# Design review: a nanobody against an archaeal methionine–tRNA ligase

The target is methionine–tRNA ligase from Candidatus Lokiarchaeota archaeon, the enzyme that joins methionine to its tRNA; the sequence shown may be only one domain of it. Every structure and every gain or loss in binding described here was computed, not measured at the bench. Whether any of these nanobodies really binds is unknown.

Target sequence: MSLKTPNNPTKFNGEFNIFFCLILSMNEKKEIISYGEFLKLDIRIGLVVEAESIPKSRNLIKVMVDLGEEEPRQILAGMAQFFKPEEFVGKKVVVLTNLKPRKMMGLWSKGMILAADVGNKPYLLSLPPEVKEEVPVGSIVR

Starting nanobody: DVQLQESGGGLVQAGGSLRLSCAASGSILSLSIIGWWRQAPGKEREFVARIALGGYIMLADSVKGRFTISIDSAENTLALQMNRLKPEDTAVYYCFAWKKGGYWGQGTQVTVSS

Modelled complex:
Amino acid sequence: MSLKTPNNPTKFNGEFNIFFCLILSMNEKKEIISYGEFLKLDIRIGLVVEAESIPKSRNLIKVMVDLGEEEPRQILAGMAQFFKPEEFVGKKVVVLTNLKPRKMMGLWSKGMILAADVGNKPYLLSLPPEVKEEVPVGSIVR
Amino acid sequence: DVQLQESGGGLVQAGGSLRLSCAASGSILSLSIIGWWRQAPGKEREFVARIALGGYIMLADSVKGRFTISIDSAENTLALQMNRLKPEDTAVYYCFAWKKGGYWGQGTQVTVSS
């Protein structure tokens, strides 16, 4: 979608520059990292096997993710305003597994389910439908 | 609460076969995960095989091609068919289920002689 050019360039120079700088600041890309820094991330495909609301929390969903470990892993996802717990069950999701555990609402979260953030609404990342069943739980994402 | 009861363990010679069974107190198809773990004397418990929601099967590398896991929904049981057994498979085999928490059976002894 193309932007309209200003009607009066002189009038818009100062305000347009400020507005343009603010937009760039809000969309500024993060620093360039090395390949070695990226390799520190342990990202895997998981299967959501259970999900439920957390009492007294309007923002968090407790998600149990099968990552090929002995037990499913508990992850708290800040998606309750956009998703009901049952919408997670059965989905293959992308999980950052080596994030430092964090305690929230009296429960431990041992990772992060990755999502695309569009206008403050998270969209879960997943596999193309035609290959979903071919990708084992616990597969490395790189 | 889920109660699990293993059966089918015993003594078998190397190269032989055994079939373990695990009966569940509630509907086995309602469980999020059901599977088998084993523990040899002096070792930590290790994963063997499991079936997750939607029928997704996972086997430990050490048993792939030799062990098969399945659910008999009519009998409400989980089975582990163990073929070409090795002395290294000697362990107590535990049925494990996950449904809002983990549940373990009492275990059944499998001993593979040379």
């Amino acid at each position: 979608m193309s932007l309209k050019t200003p009607n009066n360039p002189t009038k818009f120079n100062g305000e347009f520059n400020i507005f343009f700088c603010l937009i760039l600041s809000m969309n500024e890309k993060k620093e360039i990292i090395s390949y070695g820094e990226f390799l520190k991330l342990d990202i895997r495909i998981g299967l959501v096997v259970e999900a439920e609301s957390i009492p007294k929390s309007r923002n968090l969903i407790k998600v149990m993710v099968d990552l090929g470990e002995e037990e499913p892993r508990q992850i708290l996802a800040g998606m309750a305003q956009f998703f009901k717990p049952e919408e997670f069950v059965g989905k293959k999701v992308v999980v950052l597994t080596n994030l430092k555990p964090r305690k929230m609402m009296g429960l431990w979260s041992k990772g992060m389910i990755l999502a695309a953030d569009v206008g403050n609404k998270p969209y879960l990342l997943s596999l193309p439908p035609e290959v979903k069943e071919e990708v084992p739980v616990g597969s490395i994402v790189r | 609460d889920v109660q699990l009861q293993e059966s089918g363990g015993g003594l078998v010679q190397a190269g032989g076969s055994l079939r373990l069974s695990c009966a569940a107190s509630g509907s086995i198809l309602s469980l999020s995960i059901i599977g088998w773990w084993r523990q040899a004397p002096g070792k930590e418990r290790e994963f063997v095989a499991r079936i997750a929601l939607g029928g997704y099967i996972m086997l430990a590398d050490s048993v792939k091609g030799r062990f098969t896991i399945s659910i008999d929904s009519a009998e409400n049981t989980l089975a582990l068919q163990m073929n070409r057994l090795k002395p290294e498979d000697t362990a107590v085999y535990y049925c494990f289920a996950w449904k809002k928490g983990g549940y373990w059976g009492q275990g059944t002894q499998v001993t593979v002689s040379s």

Residues are numbered sequentially along each chain as shown, not by an antibody scheme.

## The starting design and how it sat

The nanobody covered a surface of mixed character. One part was nonpolar, built from the target's Leu47, Val49, Val89 and Val137. Beside it lay an acidic stretch: Glu50, Asp66 and the loop residues Glu69, Glu70 and Glu71, followed by Pro72. Lys92 and Lys132 added some positive charge.

In CDR1, binder Ser32 hydrogen-bonded to target Glu50 and to the backbone of Val49, while Ile33 lay against Asp66 and Pro72. In CDR2, Arg50 formed a salt bridge with Asp66, Leu53 sat on Val49 and Val89, Tyr56 met Val137, and Met58 touched Gly68. In CDR3, Trp98 contacted Met64, Glu71 and Pro72 and hydrogen-bonded to Glu50, Phe96 rested on Glu71, and the backbone of Lys100 also hydrogen-bonded to Glu50. From the framework, Arg45 paired with Glu70, which Trp37 also touched.

## p.Tyr56Phe + p.Gly102Lys

The first mutant changed one residue in CDR2 and one in CDR3. Binder Tyr56 packed against target Val137 and hydrogen-bonded to its backbone. Gly102 had no steady contact with the target.

The mutant scored above the starting design and became the baseline. Phe56 now lay against Leu47, Lys92 and Glu133, and Lys102 made only slight contact with Glu71. Losing a hydrogen bond evidently did not sink the prediction; a positive charge near the acidic loop may have helped, but the pair does not show which substitution mattered.

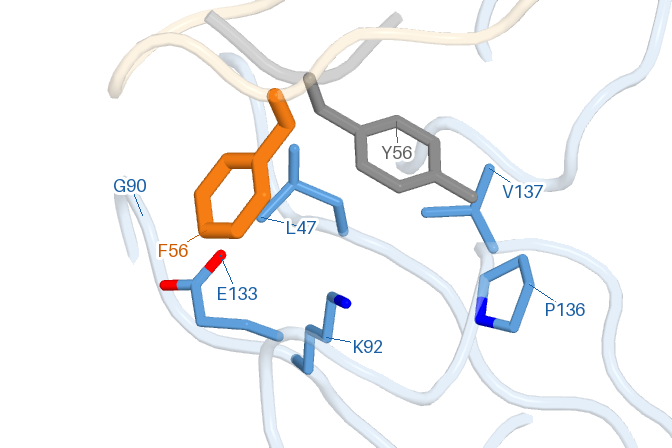
Close-up of p.Tyr56Phe, with the old side chain gray, the new one orange and target residues, including Leu47, Lys92, Glu133 and Val137, in blue. Throughout, dashed lines are the polar contacts of just the one model drawn; the discussion ignores those that don't recur across predictions.

## p.Arg50His + p.Phe56Leu

Both substitutions fell in CDR2. Arg50 held its salt bridge with target Asp66, and Phe56 covered Leu47, Lys92 and Glu133.

Predicted affinity increased again, and both changes were carried forward. His50 kept a hydrogen bond to Asp66, while Leu56 touched only Leu47. Around them, binder Trp37 gained contact with Glu69, Leu53 with Val49, and Met58 with Val137. The smaller side chains may have let these neighbours settle more closely, though the two effects cannot be separated.

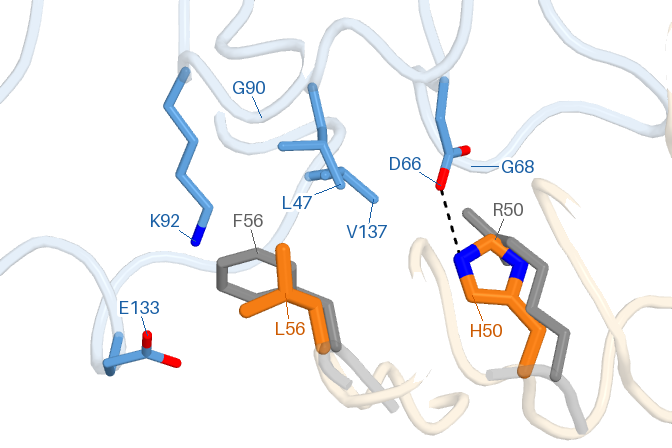
Close-up of p.Arg50His + p.Phe56Leu, with target residues including Leu47, Asp66, Lys92 and Glu133.

## p.Leu56Tyr

This single substitution put a tyrosine back at position 56, now in a design carrying His50. The baseline's Leu56 rested on target Leu47 alone.

The mutant came out behind in the prediction, and the baseline stayed as it was. Yet Tyr56 touched more of the target: Leu47, Lys92, Glu133 and Val137, with a hydrogen bond to Glu133. Elsewhere, Ile33 lost its contacts with Val49 and Asp66, and Trp37 its contact with Glu69. One likely reason is that the new hydrogen bond did not repay the cost of taking polar groups out of water.

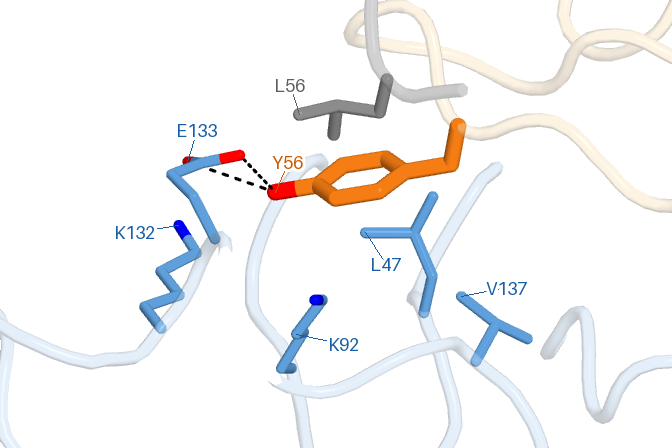
Close-up of p.Leu56Tyr, with target residues including Leu47, Lys92, Glu133 and Val137.

## p.Leu53Ile + p.Phe96Arg

Here a CDR2 leucine became its isomer, and a CDR3 aromatic became a positive charge. Leu53 packed on target Val49 and Val89; Phe96 lay on Glu71.

The modelled interaction got weaker, so neither substitution was kept. Ile53 held on to Val89 but not Val49. Arg96 hydrogen-bonded to the backbone of Glu70, while binder Arg45 lost its salt bridge with that same glutamate. The lost charge pairing may have contributed, but the share owed to each substitution is unknown.

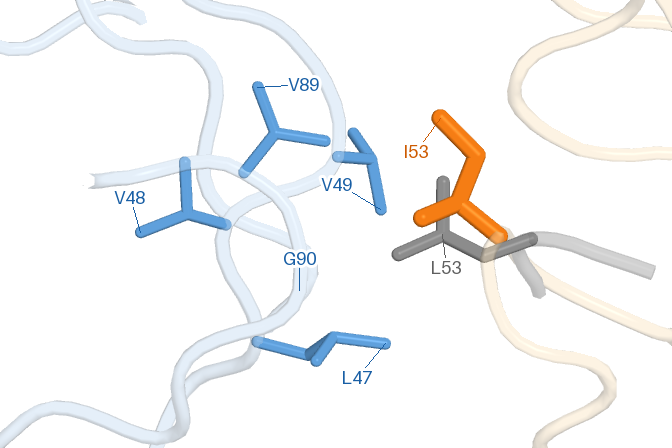
Close-up of p.Leu53Ile, with target residues including Leu47, Val49 and Val89.

## p.Met58Leu

Met58, near the end of CDR2, touched target Gly68 and Val137 in the baseline. The only substitution here replaced it with leucine, another nonpolar residue but shorter and branched.

This mutant came out ahead in the prediction and became the new baseline. Leu58 kept Val137 and gave up Gly68. Phe96 also lost its contact with Glu71, and Trp104 its contact with Glu70. Fewer contacts do not explain a gain; leucine's lower flexibility is one possible reason.

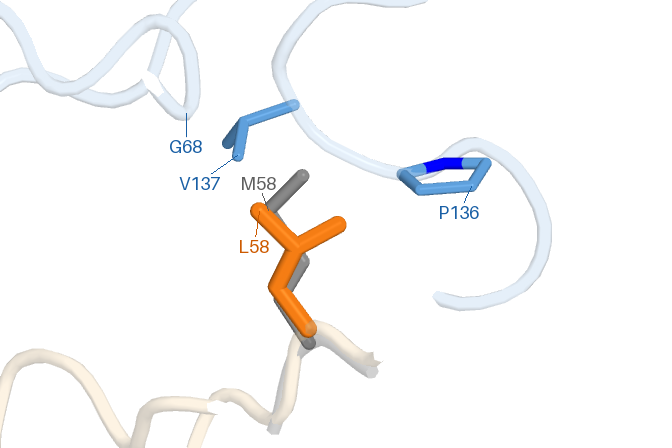
Close-up of p.Met58Leu, with target residues Gly68, Pro136 and Val137.

## p.Ser32Asn + p.Phe96Tyr

In CDR1, Ser32 contacted target Val49 and Glu50 and hydrogen-bonded to Glu50. In CDR3, Phe96 was by now only grazing Glu70. This mutant replaced them with asparagine and tyrosine.

It scored below the baseline, which was retained. Asn32 bonded to the backbone of Val49 and still touched Glu50, but the hydrogen bond to Glu50 was gone. Tyr96 gained one to the backbone of Glu70. Losing the polar link to Glu50 may have hurt, although the pair leaves this open.

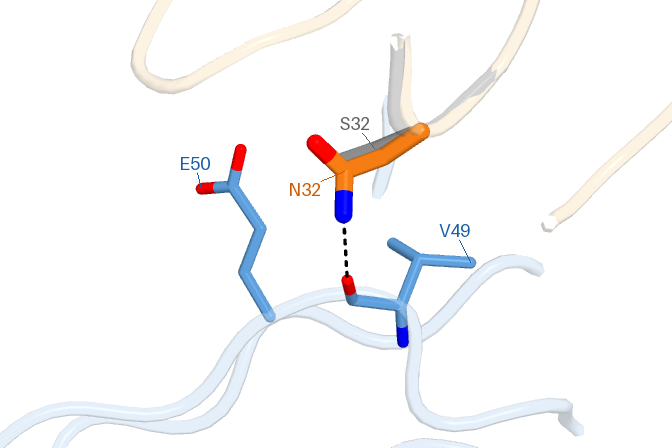
Close-up of p.Ser32Asn, with target residues Val49 and Glu50.

## p.Ser32Asn + p.His50Arg

The same asparagine was now paired with arginine at position 50. Ser32 still bonded to target Glu50, and His50 to Asp66.

Predicted affinity decreased sharply, and the baseline did not change. On paper the local contacts looked good: Asn32 kept Val49, Glu50 and the hydrogen bond, while Arg50 formed a salt bridge with Asp66 and bonded to the backbone of Glu69. But the whole nanobody shifted, and Ile33 lost Asp66, Trp37 lost Glu69 and Leu53 lost Val89. The larger arginine may have forced that shift, though the asparagine cannot be ruled out.

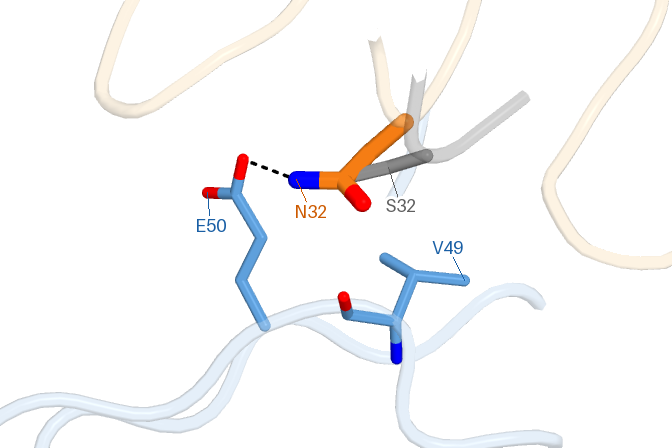
Close-up of p.Ser32Asn from the mutant that also carried p.His50Arg, with target residues Val49 and Glu50.

## p.His50Phe + p.Leu53Ser

Two CDR2 residues changed character. His50 hydrogen-bonded to target Asp66; Leu53 packed on Leu47, Val49 and Val89. Phenylalanine removed the polar group at the first, and serine most of the nonpolar surface at the second.

The mutant fell far below the baseline, which stood. The model could not place it reliably, so no new contacts can be read. Both changes mismatched their surroundings, phenylalanine facing an acid and serine facing nonpolar residues, and either or both may be responsible.

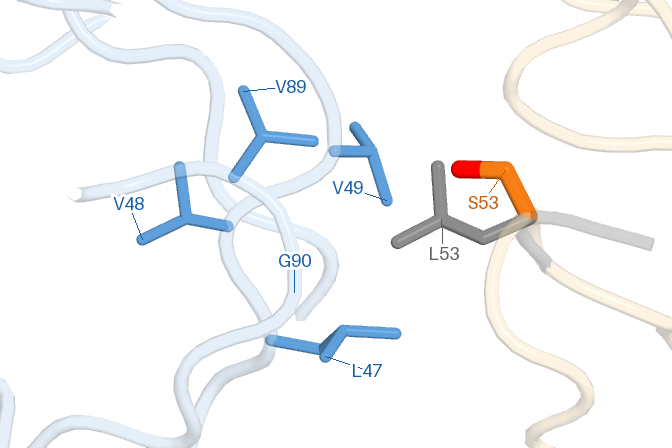
Close-up of p.Leu53Ser, laid onto the earlier design's pose, with target residues including Leu47, Val49 and Val89.

## p.Gly55Thr + p.Leu56Phe

This mutant changed two neighbours in CDR2. Gly55 had no steady contact with the target, and Leu56 rested on target Leu47.

The modelled interaction got stronger, and both substitutions joined the baseline. Thr55 still made no steady contact. Phe56 kept Leu47 and added Lys92 and Lys132. Phenylalanine's larger nonpolar surface, gained without tyrosine's polar hydroxyl, may explain the improvement, but a contribution from Thr55 cannot be excluded.

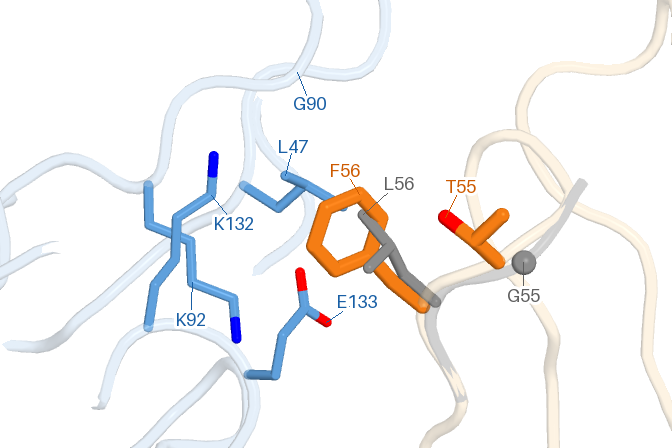
Close-up of p.Gly55Thr + p.Leu56Phe, with target residues including Leu47, Lys92 and Lys132.

## p.Leu53Phe + p.Trp98Val

Leu53 covered target Leu47, Val49 and Val89. Trp98, in CDR3, contacted Met64, Glu71 and Pro72 and hydrogen-bonded to Glu50. One site received a larger nonpolar side chain, the other a much smaller one.

In the prediction this mutant came out far behind, leaving the baseline in place. No trustworthy placement emerged, so its contacts are unknown. Valine cannot make tryptophan's hydrogen bond or cover as much surface, which is a likely part of the loss; phenylalanine's share is unresolved.

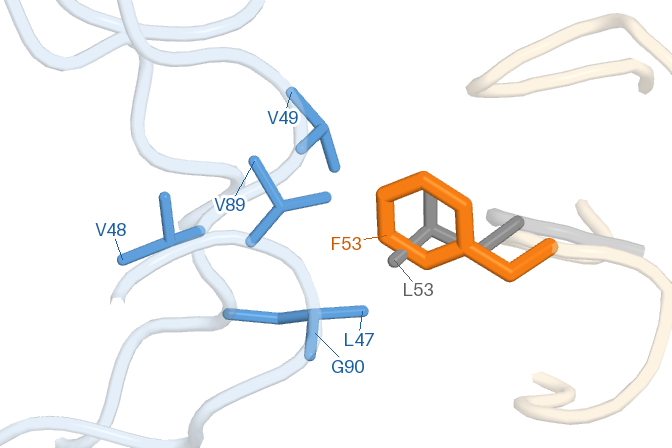
Close-up of p.Leu53Phe, with target residues including Leu47, Val49 and Val89.

## p.Ser32Asn + p.Lys99Ser

Asparagine returned at position 32, this time with serine replacing Lys99 in CDR3. Ser32 touched target Val49 and Glu50, with a hydrogen bond to Glu50; Lys99 only brushed Glu50.

Predicted affinity was essentially unchanged, and the baseline was kept. Asn32 bonded to the backbone of Val49, and Ser99 had no steady contact. Trp98 lost its hydrogen bond to Glu50, but Lys100 formed a salt bridge there. That new charge pairing may have offset the losses.

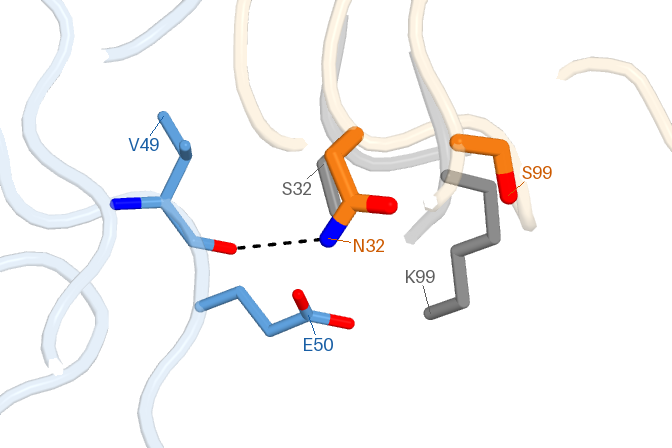
Close-up of p.Ser32Asn + p.Lys99Ser, with target residues Val49 and Glu50.

## p.Phe56Tyr + p.Trp98Leu

Phe56 lay on target Leu47, Lys92 and Lys132. Trp98 held Met64, Glu71 and Pro72, plus its hydrogen bond to Glu50. The substitutions added a hydroxyl to the first and replaced the second with a smaller nonpolar residue.

The mutant scored below the baseline, which again stood. Tyr56 exchanged Lys132 for Glu133, with a hydrogen bond, while Leu98 touched only Glu50. The smaller side chain's lost coverage is a plausible cause, but tyrosine may have contributed too.

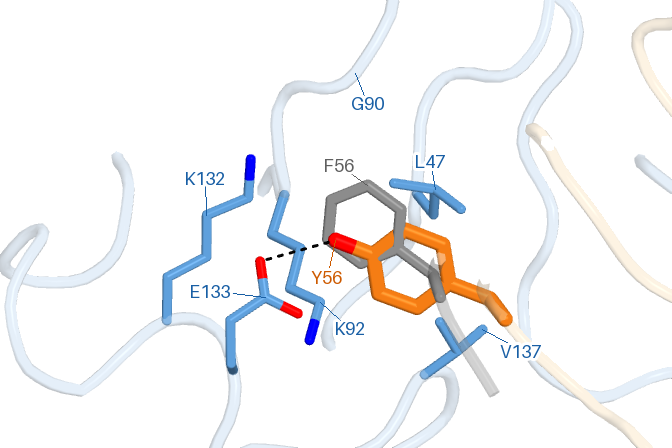
Close-up of p.Phe56Tyr, with target residues including Leu47, Lys92, Lys132 and Glu133.

## p.Phe96Tyr

Phe96 made only slight contact with target Glu70. Tyrosine, tried here alone, kept the ring and added a hydroxyl.

The prediction barely moved, so the baseline remained. Tyr96 hydrogen-bonded to the backbone of Glu70, but binder Lys102 lost a salt bridge with Glu71. The gain and the loss may have cancelled out.

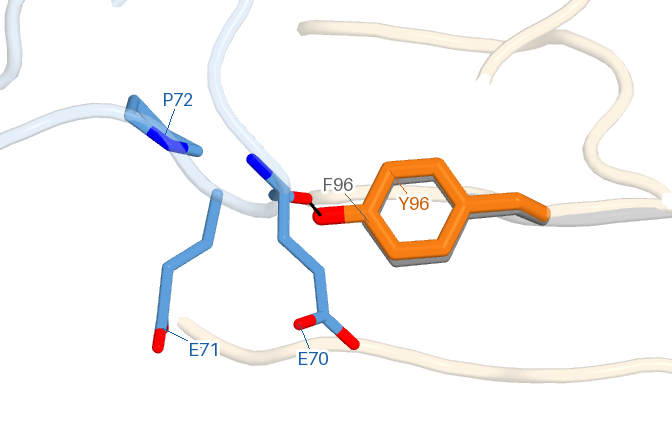
Close-up of p.Phe96Tyr, with target residues Glu70, Glu71 and Pro72.

## p.Ala52Gly

Ala52, in CDR2, made marginal contact with target Leu47, Val49 and Asp66. This single substitution removed its methyl group.

The modelled interaction got weaker, and alanine was retained. Gly52 kept only a marginal contact with Leu47. Glycine offers less nonpolar surface and a more flexible backbone, either of which could account for the loss.

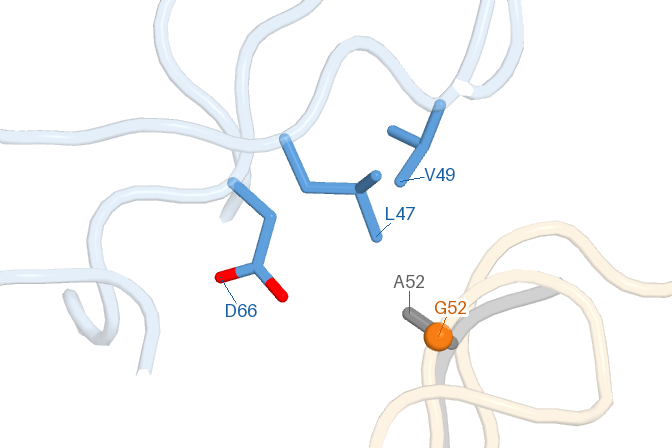
Close-up of p.Ala52Gly, with target residues Leu47, Val49 and Asp66.

## p.Ser32Pro + p.Leu53Arg

Ser32 touched target Val49 and Glu50 and bonded to Glu50; Leu53 packed on Leu47, Val49 and Val89. Proline and arginine took their places.

Predicted affinity dropped steeply, and the baseline was unchanged. Pro32 still touched both residues but lost the hydrogen bond. Arg53 bonded to the backbone of Val49 and kept both valines, but not Leu47. A charged side chain suits this nonpolar patch poorly, which may explain part of the fall.

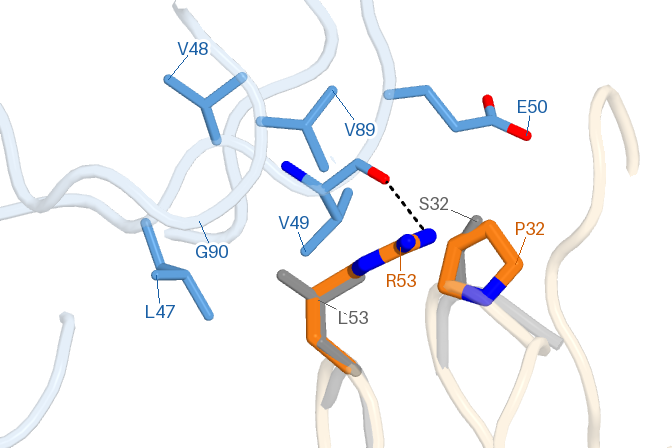
Close-up of p.Ser32Pro + p.Leu53Arg, with target residues including Leu47, Val49, Glu50 and Val89.

## The best design

The best design overall was the p.Gly55Thr + p.Leu56Phe mutant. Relative to the start it carried His50, Thr55, Phe56, Leu58 and Lys102, and it scored far above it. Its predicted interface was confident.

Best nanobody: DVQLQESGGGLVQAGGSLRLSCAASGSILSLSIIGWWRQAPGKEREFVAHIALGTFILLADSVKGRFTISIDSAENTLALQMNRLKPEDTAVYYCFAWKKGKYWGQGTQVTVSS

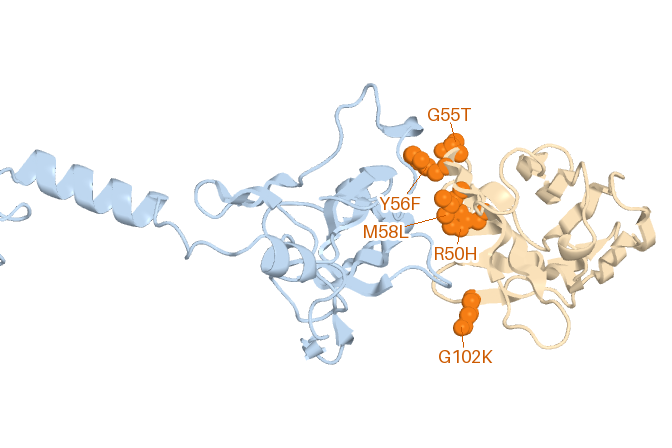
The whole complex of the best design, with the target pale blue, the binder pale orange and the side chains that differ from the start as orange spheres.

## What this target wants from a binder

The predictions favor a nonpolar CDR2 over the target's Leu47, Val49, Val89 and Val137. Leucine at 53 outlasted isoleucine, serine, phenylalanine and arginine, though each was tried alongside another change. Leucine at 58 beat methionine on its own. At 56, phenylalanine or leucine is the better choice: tyrosine lost to leucine in a direct swap, despite making more contacts. Alanine at 52 is worth keeping, since glycine alone was worse.

The acidic residues call for selective polar contacts. Histidine at 50, facing Asp66, appeared in the better designs, while replacing it with arginine or phenylalanine accompanied large losses, always in pairs. Serine at 32 suits Glu50; asparagine never brought a gain, though it held level in one pair. Tryptophan at 98 should stay, as both smaller replacements came with losses, again in pairs. Lysine at 102 can reach Glu71, but that salt bridge may matter little, since losing it in the tyrosine 96 mutant left the prediction level. Position 96 itself tolerated tyrosine.

What to avoid is charge or lost bulk on the nonpolar patch, and judging a substitution by its contacts alone: an added hydrogen bond or salt bridge often failed to improve the prediction.